Biochemist: A histidine sits in a loop beside a leucine-rich helical patch on our target, TOG array regulator of axonemal microtubules protein 1-like, from Clupeocephala. The target sequence, possibly just one domain, is: MFLLFYLIGSLLFRHRNTAVRKSAAQHLERLVKVMGSSRLLSGKKDLTERFIHAICCLAVDCALEVRTHARNTLAFLASHPNLIKMVERFVPQRDHITIKDIINKCQCRNV

The starting design, an 84-residue minibinder, is: GEEEEEEEADIVDRIWDRAFRRLFSREFMRLLRRFIRAVERSFRSDDDDDDDLDAEIISLLNKLFKLIEKPLKAAKKAVRALLA

Computed backbone of the complex, before any changes:
Amino acid sequence: MFLLFYLIGSLLFRHRNTAVRKSAAQHLERLVKVMGSSRLLSGKKDLTERFIHAICCLAVDCALEVRTHARNTLAFLASHPNLIKMVERFVPQRDHITIKDIINKCQCRNV
Amino acid sequence: GEEEEEEEADIVDRIWDRAFRRLFSREFMRLLRRFIRAVERSFRSDDDDDDDLDAEIISLLNKLFKLIEKPLKAAKKAVRALLA
Repeated sequence: MFLLFYLIGSLLFRHRNTAVRKSAAQHLERLVKVMGSSRLLSGKKDLTERFIHAICCLAVDCALEVRTHARNTLAFLASHPNLIKMVERFVPQRDHITIKDIINKCQCRNV
Repeated sequence: GEEEEEEEADIVDRIWDRAFRRLFSREFMRLLRRFIRAVERSFRSDDDDDDDLDAEIISLLNKLFKLIEKPLKAAKKAVRALLA
């Protein structure tokens, strides 16, 4: 159980200071790239759900610097077929169209 | 076949579980407790301009992620070598 991932996924997104939210998004990107898409997208609820929720919330953040790191993370994950399945499973349905559109745009030249 | 794939999956899970256990070192827990207290204070503060507290939060995040990155990279390398 990663309490640090919980704090990033639940608290630091909501932090009022953009520099704090940017730092959270930046370190999340580094962590995802270290772990790799196969481990991250394994479907384990405590791991996959927290990362997917965090990444998707940051991807629509009002600050460009925060969105940039989160959308880079989505681009890294987008080559893996499980990304869309995990979005459908863990992201509220009302956000599916927005998140899928972001993912498609992150896959430059895949169209 | 399938029996060999299941054994490899069990070994892969044990490699990752060992890496995750290393995250709970004495140093990591000390930094994590400081980080939790700093975040809690930042949400209780009436002053949105507490730049020293916010800088501490960012610094603690950097330190915490440096501690977890090495064990996770080693686990990824071990899994890759196993499956090669």

How do they meet?

Structural biologist: Every structure and binding effect here is computed, not measured. Three binder helices lay mostly hydrophobic side chains against the target, with polar contacts around its His15, Arg16, Asn17, His27, Arg30 and Arg39.

Biochemist: Take threonine in place of the binder's Asn62, in helix 3, which hydrogen-bonds to and rests against target His27. Is that predicted to strengthen or weaken binding?

Structural biologist: To strengthen it, so this candidate becomes the working design. Threonine keeps both interactions, while binder Phe65 and Ile68 gain packing on target Phe5 and Leu31, respectively. The branched side chain may help seat the helix, though its own contacts don't explain the gain.

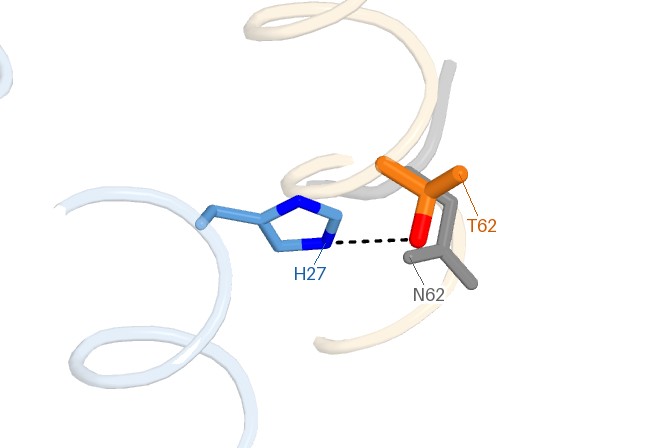
Threonine in place of Asn62 beside His27, with the old side chain gray, the new one orange and target residues blue. These views use one predicted model apiece and draw its polar contacts as dashes; only those that persist from model to model count as bonds in the text.

Biochemist: Next door, Leu61 packs against target Leu12. Is phenylalanine in its place a predicted improvement on the working design?

Structural biologist: No, a large step backward. The ring reaches target Phe5, Gly9, Leu12, Ser23, Ala24 and His27, but binder Phe35 and Leu64 lose touch with target Leu4. The extra bulk probably disturbs the surrounding fit.

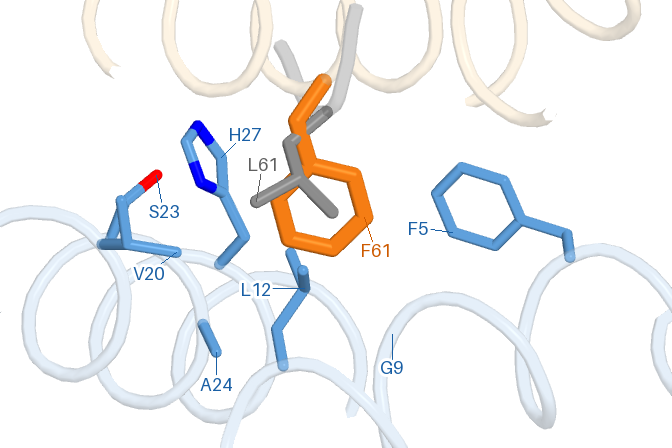
Phenylalanine in place of Leu61, with target residues including Leu12, Ser23 and His27.

Biochemist: Further along helix 3, Lys73 lies against target Val34, near the like charge of Arg30. Can arginine in its place out-bind the working design?

Structural biologist: No, it ties in the prediction, and lysine stays. Arginine touches Val34 too, and leaves a positive charge near Arg30.

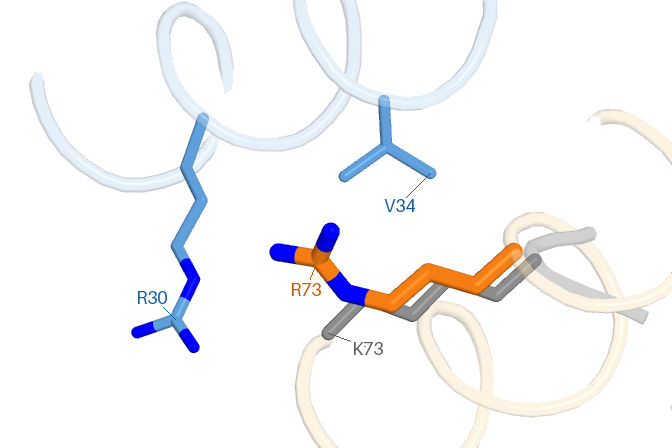
Arginine in place of Lys73, near target Arg30 and Val34.

Biochemist: Asp54, early in helix 3, forms a salt bridge with target Arg16, hydrogen-bonds to Asn17 and packs on Asn17 and Val20. Does leucine in its place improve affinity?

Structural biologist: No, predicted affinity drops. Leucine retains only the packing on Asn17. It is similar in size but can make neither polar interaction, which likely accounts for the loss.

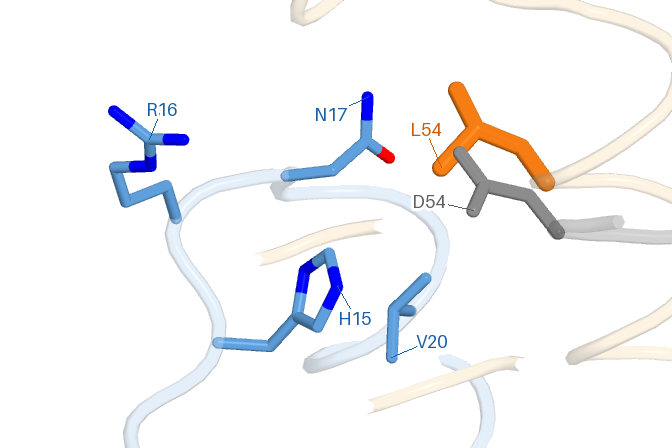
Leucine in place of Asp54, with target His15, Arg16, Asn17 and Val20.

Biochemist: In helix 2, Phe43 rests on target Leu11, Arg14 and His15. Summarise the consequence of histidine in its place.

Structural biologist: Greatly reduced binding is predicted. Histidine hydrogen-bonds to the Leu11 backbone but loses all that packing. One hydrogen bond seems poor compensation for a well-seated nonpolar ring.

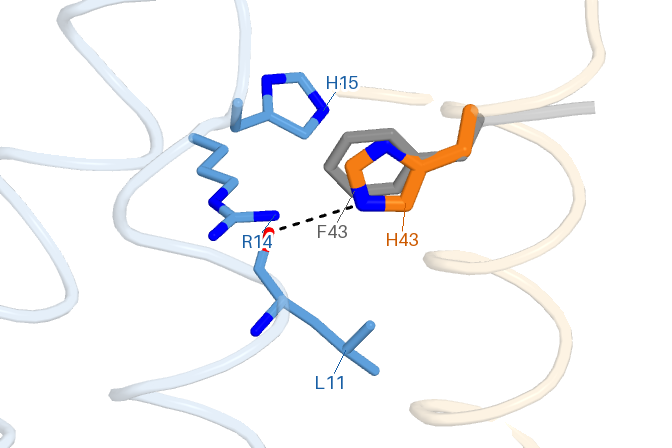
Histidine in place of Phe43, with target Leu11, Arg14 and His15.

Biochemist: Phe65, in helix 3, touches target Leu4, Phe5, Ile8, His27, Leu28 and Leu31. Would methionine in its place strengthen or weaken binding?

Structural biologist: It is predicted to weaken it. Methionine holds only His27 and Leu31. Though hydrophobic, a slender, flexible chain probably cannot fill this space as a broad ring does.

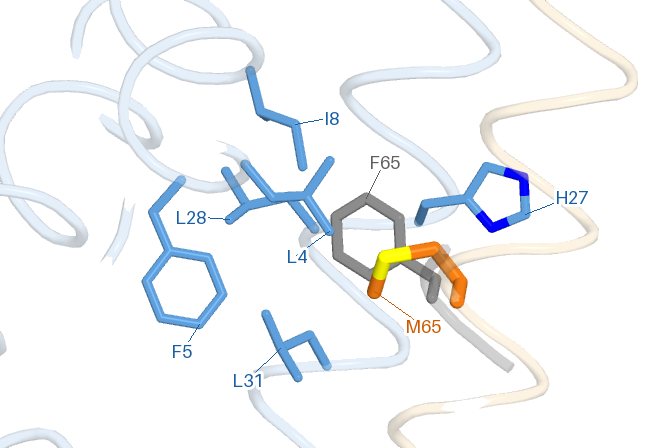
Methionine in place of Phe65, among target Leu4, Phe5, Ile8, His27, Leu28 and Leu31.

Biochemist: In helix 1, Phe20 currently touches just target Met1. Is tryptophan in its place an improvement?

Structural biologist: Yes, a predicted improvement, and it joins Thr62 in the working design. The indole keeps Met1 and adds target Phe2, Phe5, Met35, Leu47 and Phe51. It appears to fill a hydrophobic hollow that the smaller ring left largely unused.

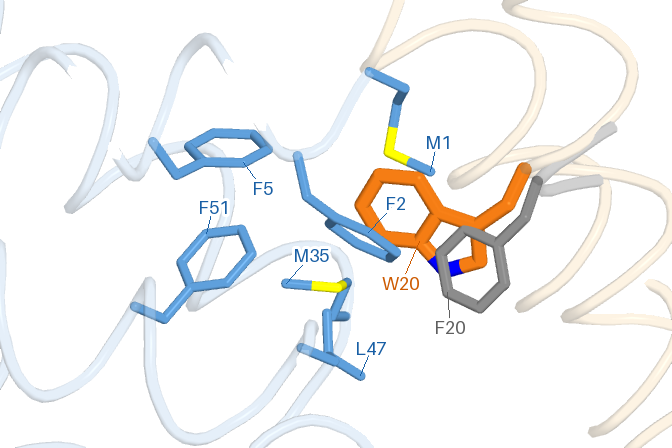
Tryptophan in place of Phe20, among target Met1, Phe2, Phe5, Met35, Leu47 and Phe51.

Biochemist: Asp49, in the binder's acidic loop, has no lasting contact with the target. Can proline in its place out-bind the new working design?

Structural biologist: No, the prediction is a tie, so aspartate stays. Proline only grazes target Arg16, and binder Ser42 loses its backbone hydrogen bond to that residue. Position 49 seems peripheral.

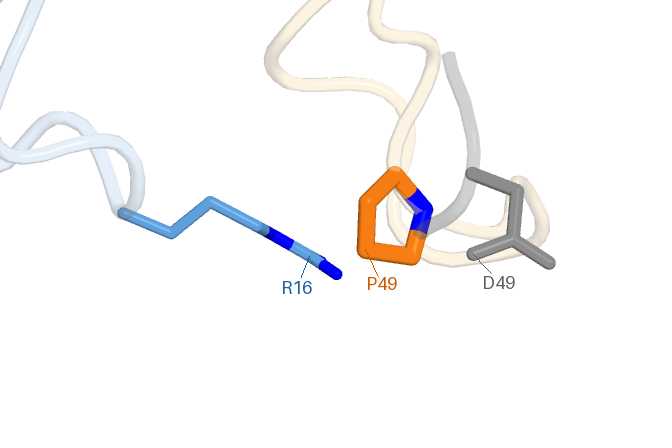
Proline in place of Asp49, near target Arg16.

Biochemist: With Trp20 present, Leu61 contacts target Leu12, Ser23 and Ala24. Does phenylalanine in place of Leu61 improve affinity now?

Structural biologist: No, predicted affinity drops sharply again. The ring trades Ala24 for His27, and binder Trp20 loses target Met1 and Phe5. That suggests a snug site where added bulk shifts the wider interface.

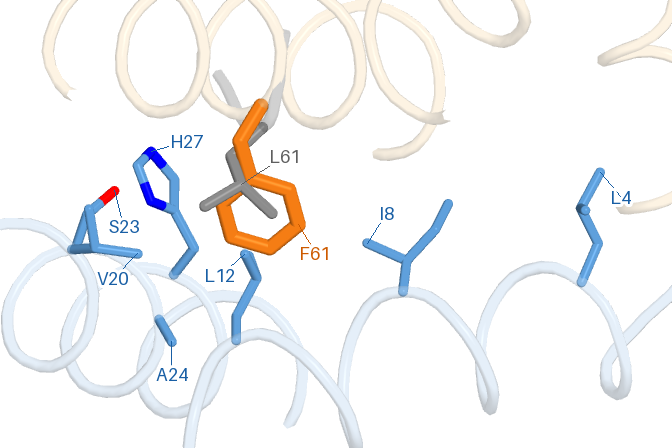
Phenylalanine in place of Leu61, with target residues including Leu12, Ser23, Ala24 and His27.

Biochemist: Lys73 still sits on target Val34, close to Arg30. Summarise the effect of arginine in its place on this background.

Structural biologist: Essentially unaltered binding is predicted, and lysine remains. Arginine keeps Val34 and this time avoids Arg30, without evident benefit. Either long side chain seems to serve.

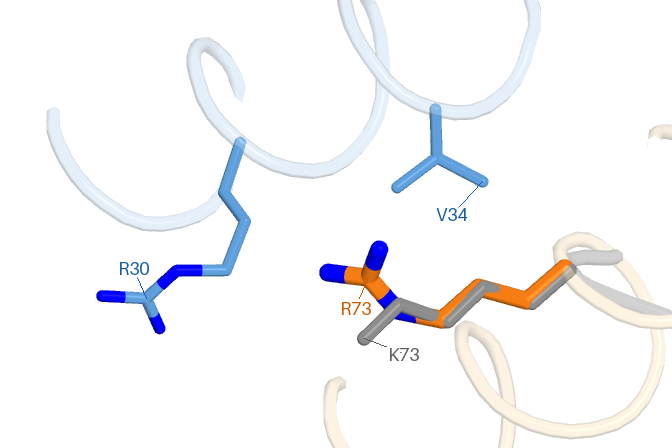
Arginine in place of Lys73, with target Arg30 and Val34.

Biochemist: Back in the acidic loop, Asp48 just brushes target Arg16. Does glutamate in its place strengthen or weaken binding?

Structural biologist: Neither; predicted binding stays about the same, so it isn't adopted. The longer residue packs on Arg16 and forms a backbone hydrogen bond with it. Contacts from a presumably mobile loop may be worth little.

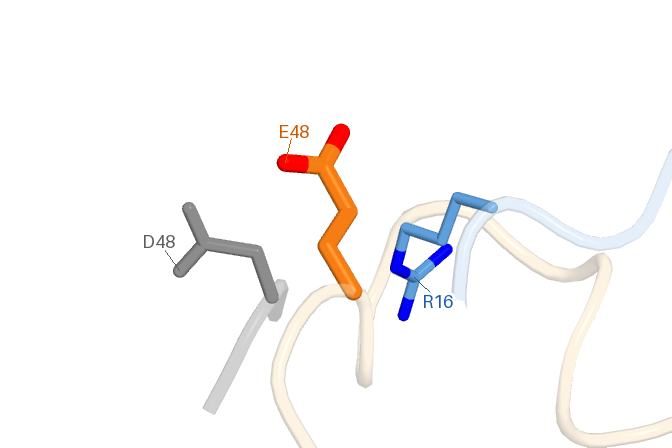
Glutamate in place of Asp48, beside target Arg16.

Biochemist: Ser42, in helix 2, hydrogen-bonds to target His15 and has a backbone hydrogen bond with Arg16. Is alanine in its place an improvement?

Structural biologist: No, a large predicted step backward. Alanine loses both bonds and scarcely reaches His15, and neighbouring Phe43 slips off that histidine too. The small hydroxyl probably anchors this end of the helix to the target's loop.

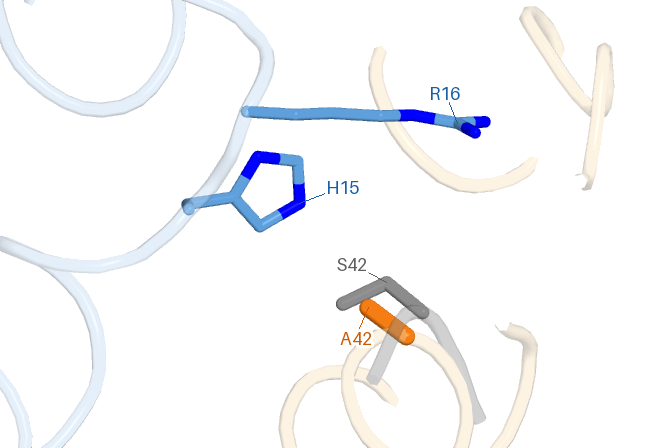
Alanine in place of Ser42, with target His15 and Arg16.

Biochemist: Trp16, in helix 1, lies against target Met35 and Arg39. Can tyrosine in its place out-bind the working design?

Structural biologist: No, it falls far short in the prediction. Tyrosine keeps Arg39 but misses Met35, and binder Trp20 loses target Phe2 and Phe51. The larger indole may both span the site and help position the other tryptophan.

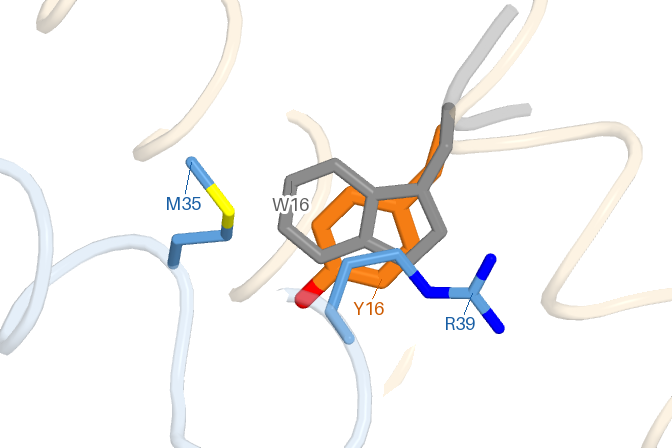
Tyrosine in place of Trp16, with target Met35 and Arg39.

Biochemist: Phe65 still contacts target Leu4, Phe5, Ile8, His27, Leu28 and Leu31. Does methionine in its place improve affinity alongside Trp20?

Structural biologist: No, predicted affinity drops here too. Methionine reaches Leu4, His27 and Leu31 but misses the others, again suggesting that it underfills the pocket.

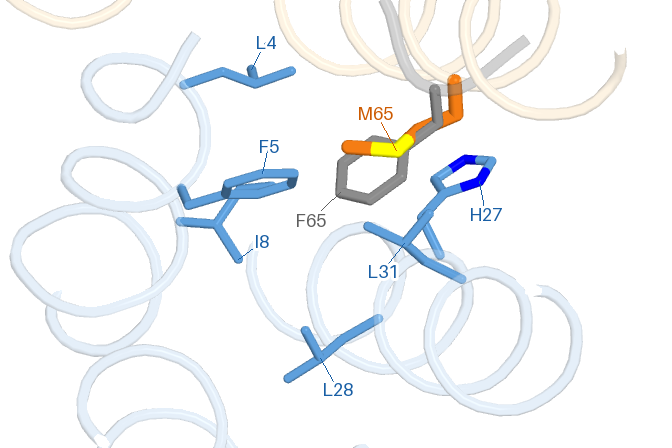
Methionine in place of Phe65, with target residues including Leu4, His27 and Leu31.

Biochemist: Return to Phe43, packed on target Leu11, Arg14 and His15. Summarise the consequence of aspartate in its place.

Structural biologist: Reduced binding is predicted. Aspartate makes no sustained target contact, even with Arg14 nearby. As with histidine, losing the nonpolar ring is the likely cost.

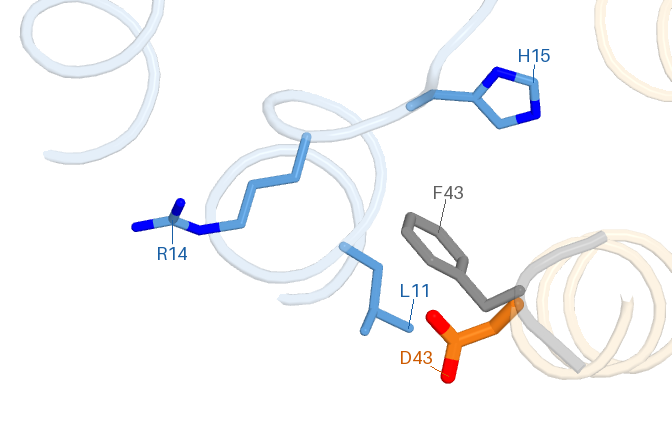
Aspartate in place of Phe43, with target Leu11, Arg14 and His15.

Biochemist: Phe24, in the loop after helix 1, touches target Met1. Would isoleucine in its place strengthen or weaken binding?

Structural biologist: It is predicted to weaken it. Isoleucine loses that contact and nothing else shifts appreciably, so it probably lacks the reach.

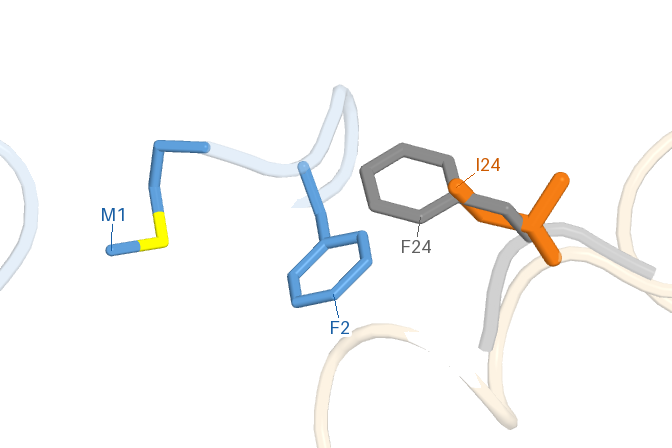
Isoleucine in place of Phe24, near target Met1 and Phe2.

Biochemist: Leu64, in helix 3, packs against target Leu4. Is phenylalanine in its place an improvement?

Structural biologist: No, it is predicted to be a major step backward. The ring finds no stable target contact, and binder Trp20 loses target Phe5 and Phe51. Perhaps it cannot fit where leucine does and unsettles its surroundings.

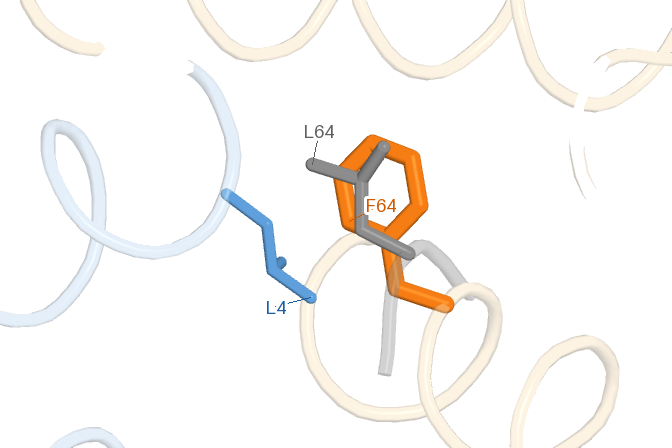
Phenylalanine in place of Leu64, near target Leu4.

Biochemist: Can tyrosine in place of Phe43, the ring on target Leu11, Arg14 and His15, out-bind the working design?

Structural biologist: No, it is predicted to fall short. Tyrosine keeps Leu11 and His15 and hydrogen-bonds to the Leu11 backbone, but loses Arg14. All three replacements add polarity and shed packing, so this spot seems to prefer a plain nonpolar ring. The contacts don't explain why histidine costs the most.

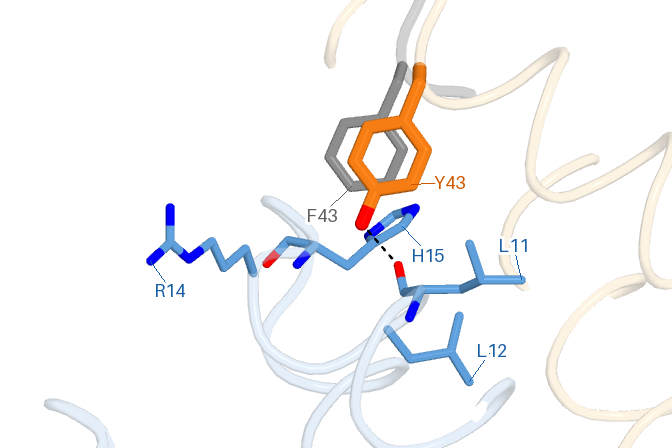
Tyrosine in place of Phe43, with target Leu11, Leu12, Arg14 and His15.

Biochemist: Which design comes out best overall?

Structural biologist: The one carrying Trp20 and Thr62. It is predicted to bind far better than the starting design, with a confidently modelled interface. Its sequence is: GEEEEEEEADIVDRIWDRAWRRLFSREFMRLLRRFIRAVERSFRSDDDDDDDLDAEIISLLTKLFKLIEKPLKAAKKAVRALLA

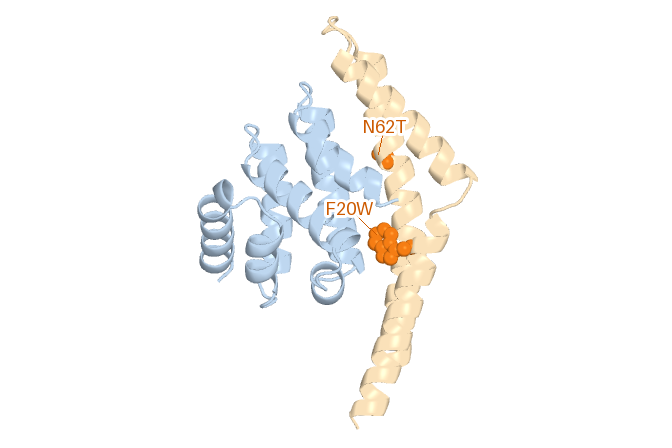
The final complex, with the target pale blue, the binder pale orange and the side chains that differ from the start as orange spheres.

Biochemist: So what does this target want from a binder?

Structural biologist: The predictions favor large aromatics where there is room. On the binder, that means tryptophan at 16 against target Met35 and Arg39, tryptophan at 20 in the hollow around Phe2, Met35 and Phe51, and phenylalanine at 24, 43 and 65. At 61 and 64 they favor leucine, with phenylalanine costly at both.

They also favor a few well-placed polar groups: binder Ser42 for target His15 and Arg16, Asp54 for Arg16 and Asn17, and Thr62 for His27. Binder positions 48, 49 and 73 look indifferent to the substitutions tried. By these predictions, avoid shrinking the aromatics, adding polarity at 43, enlarging the two leucines or removing the polar anchors at 42 and 54.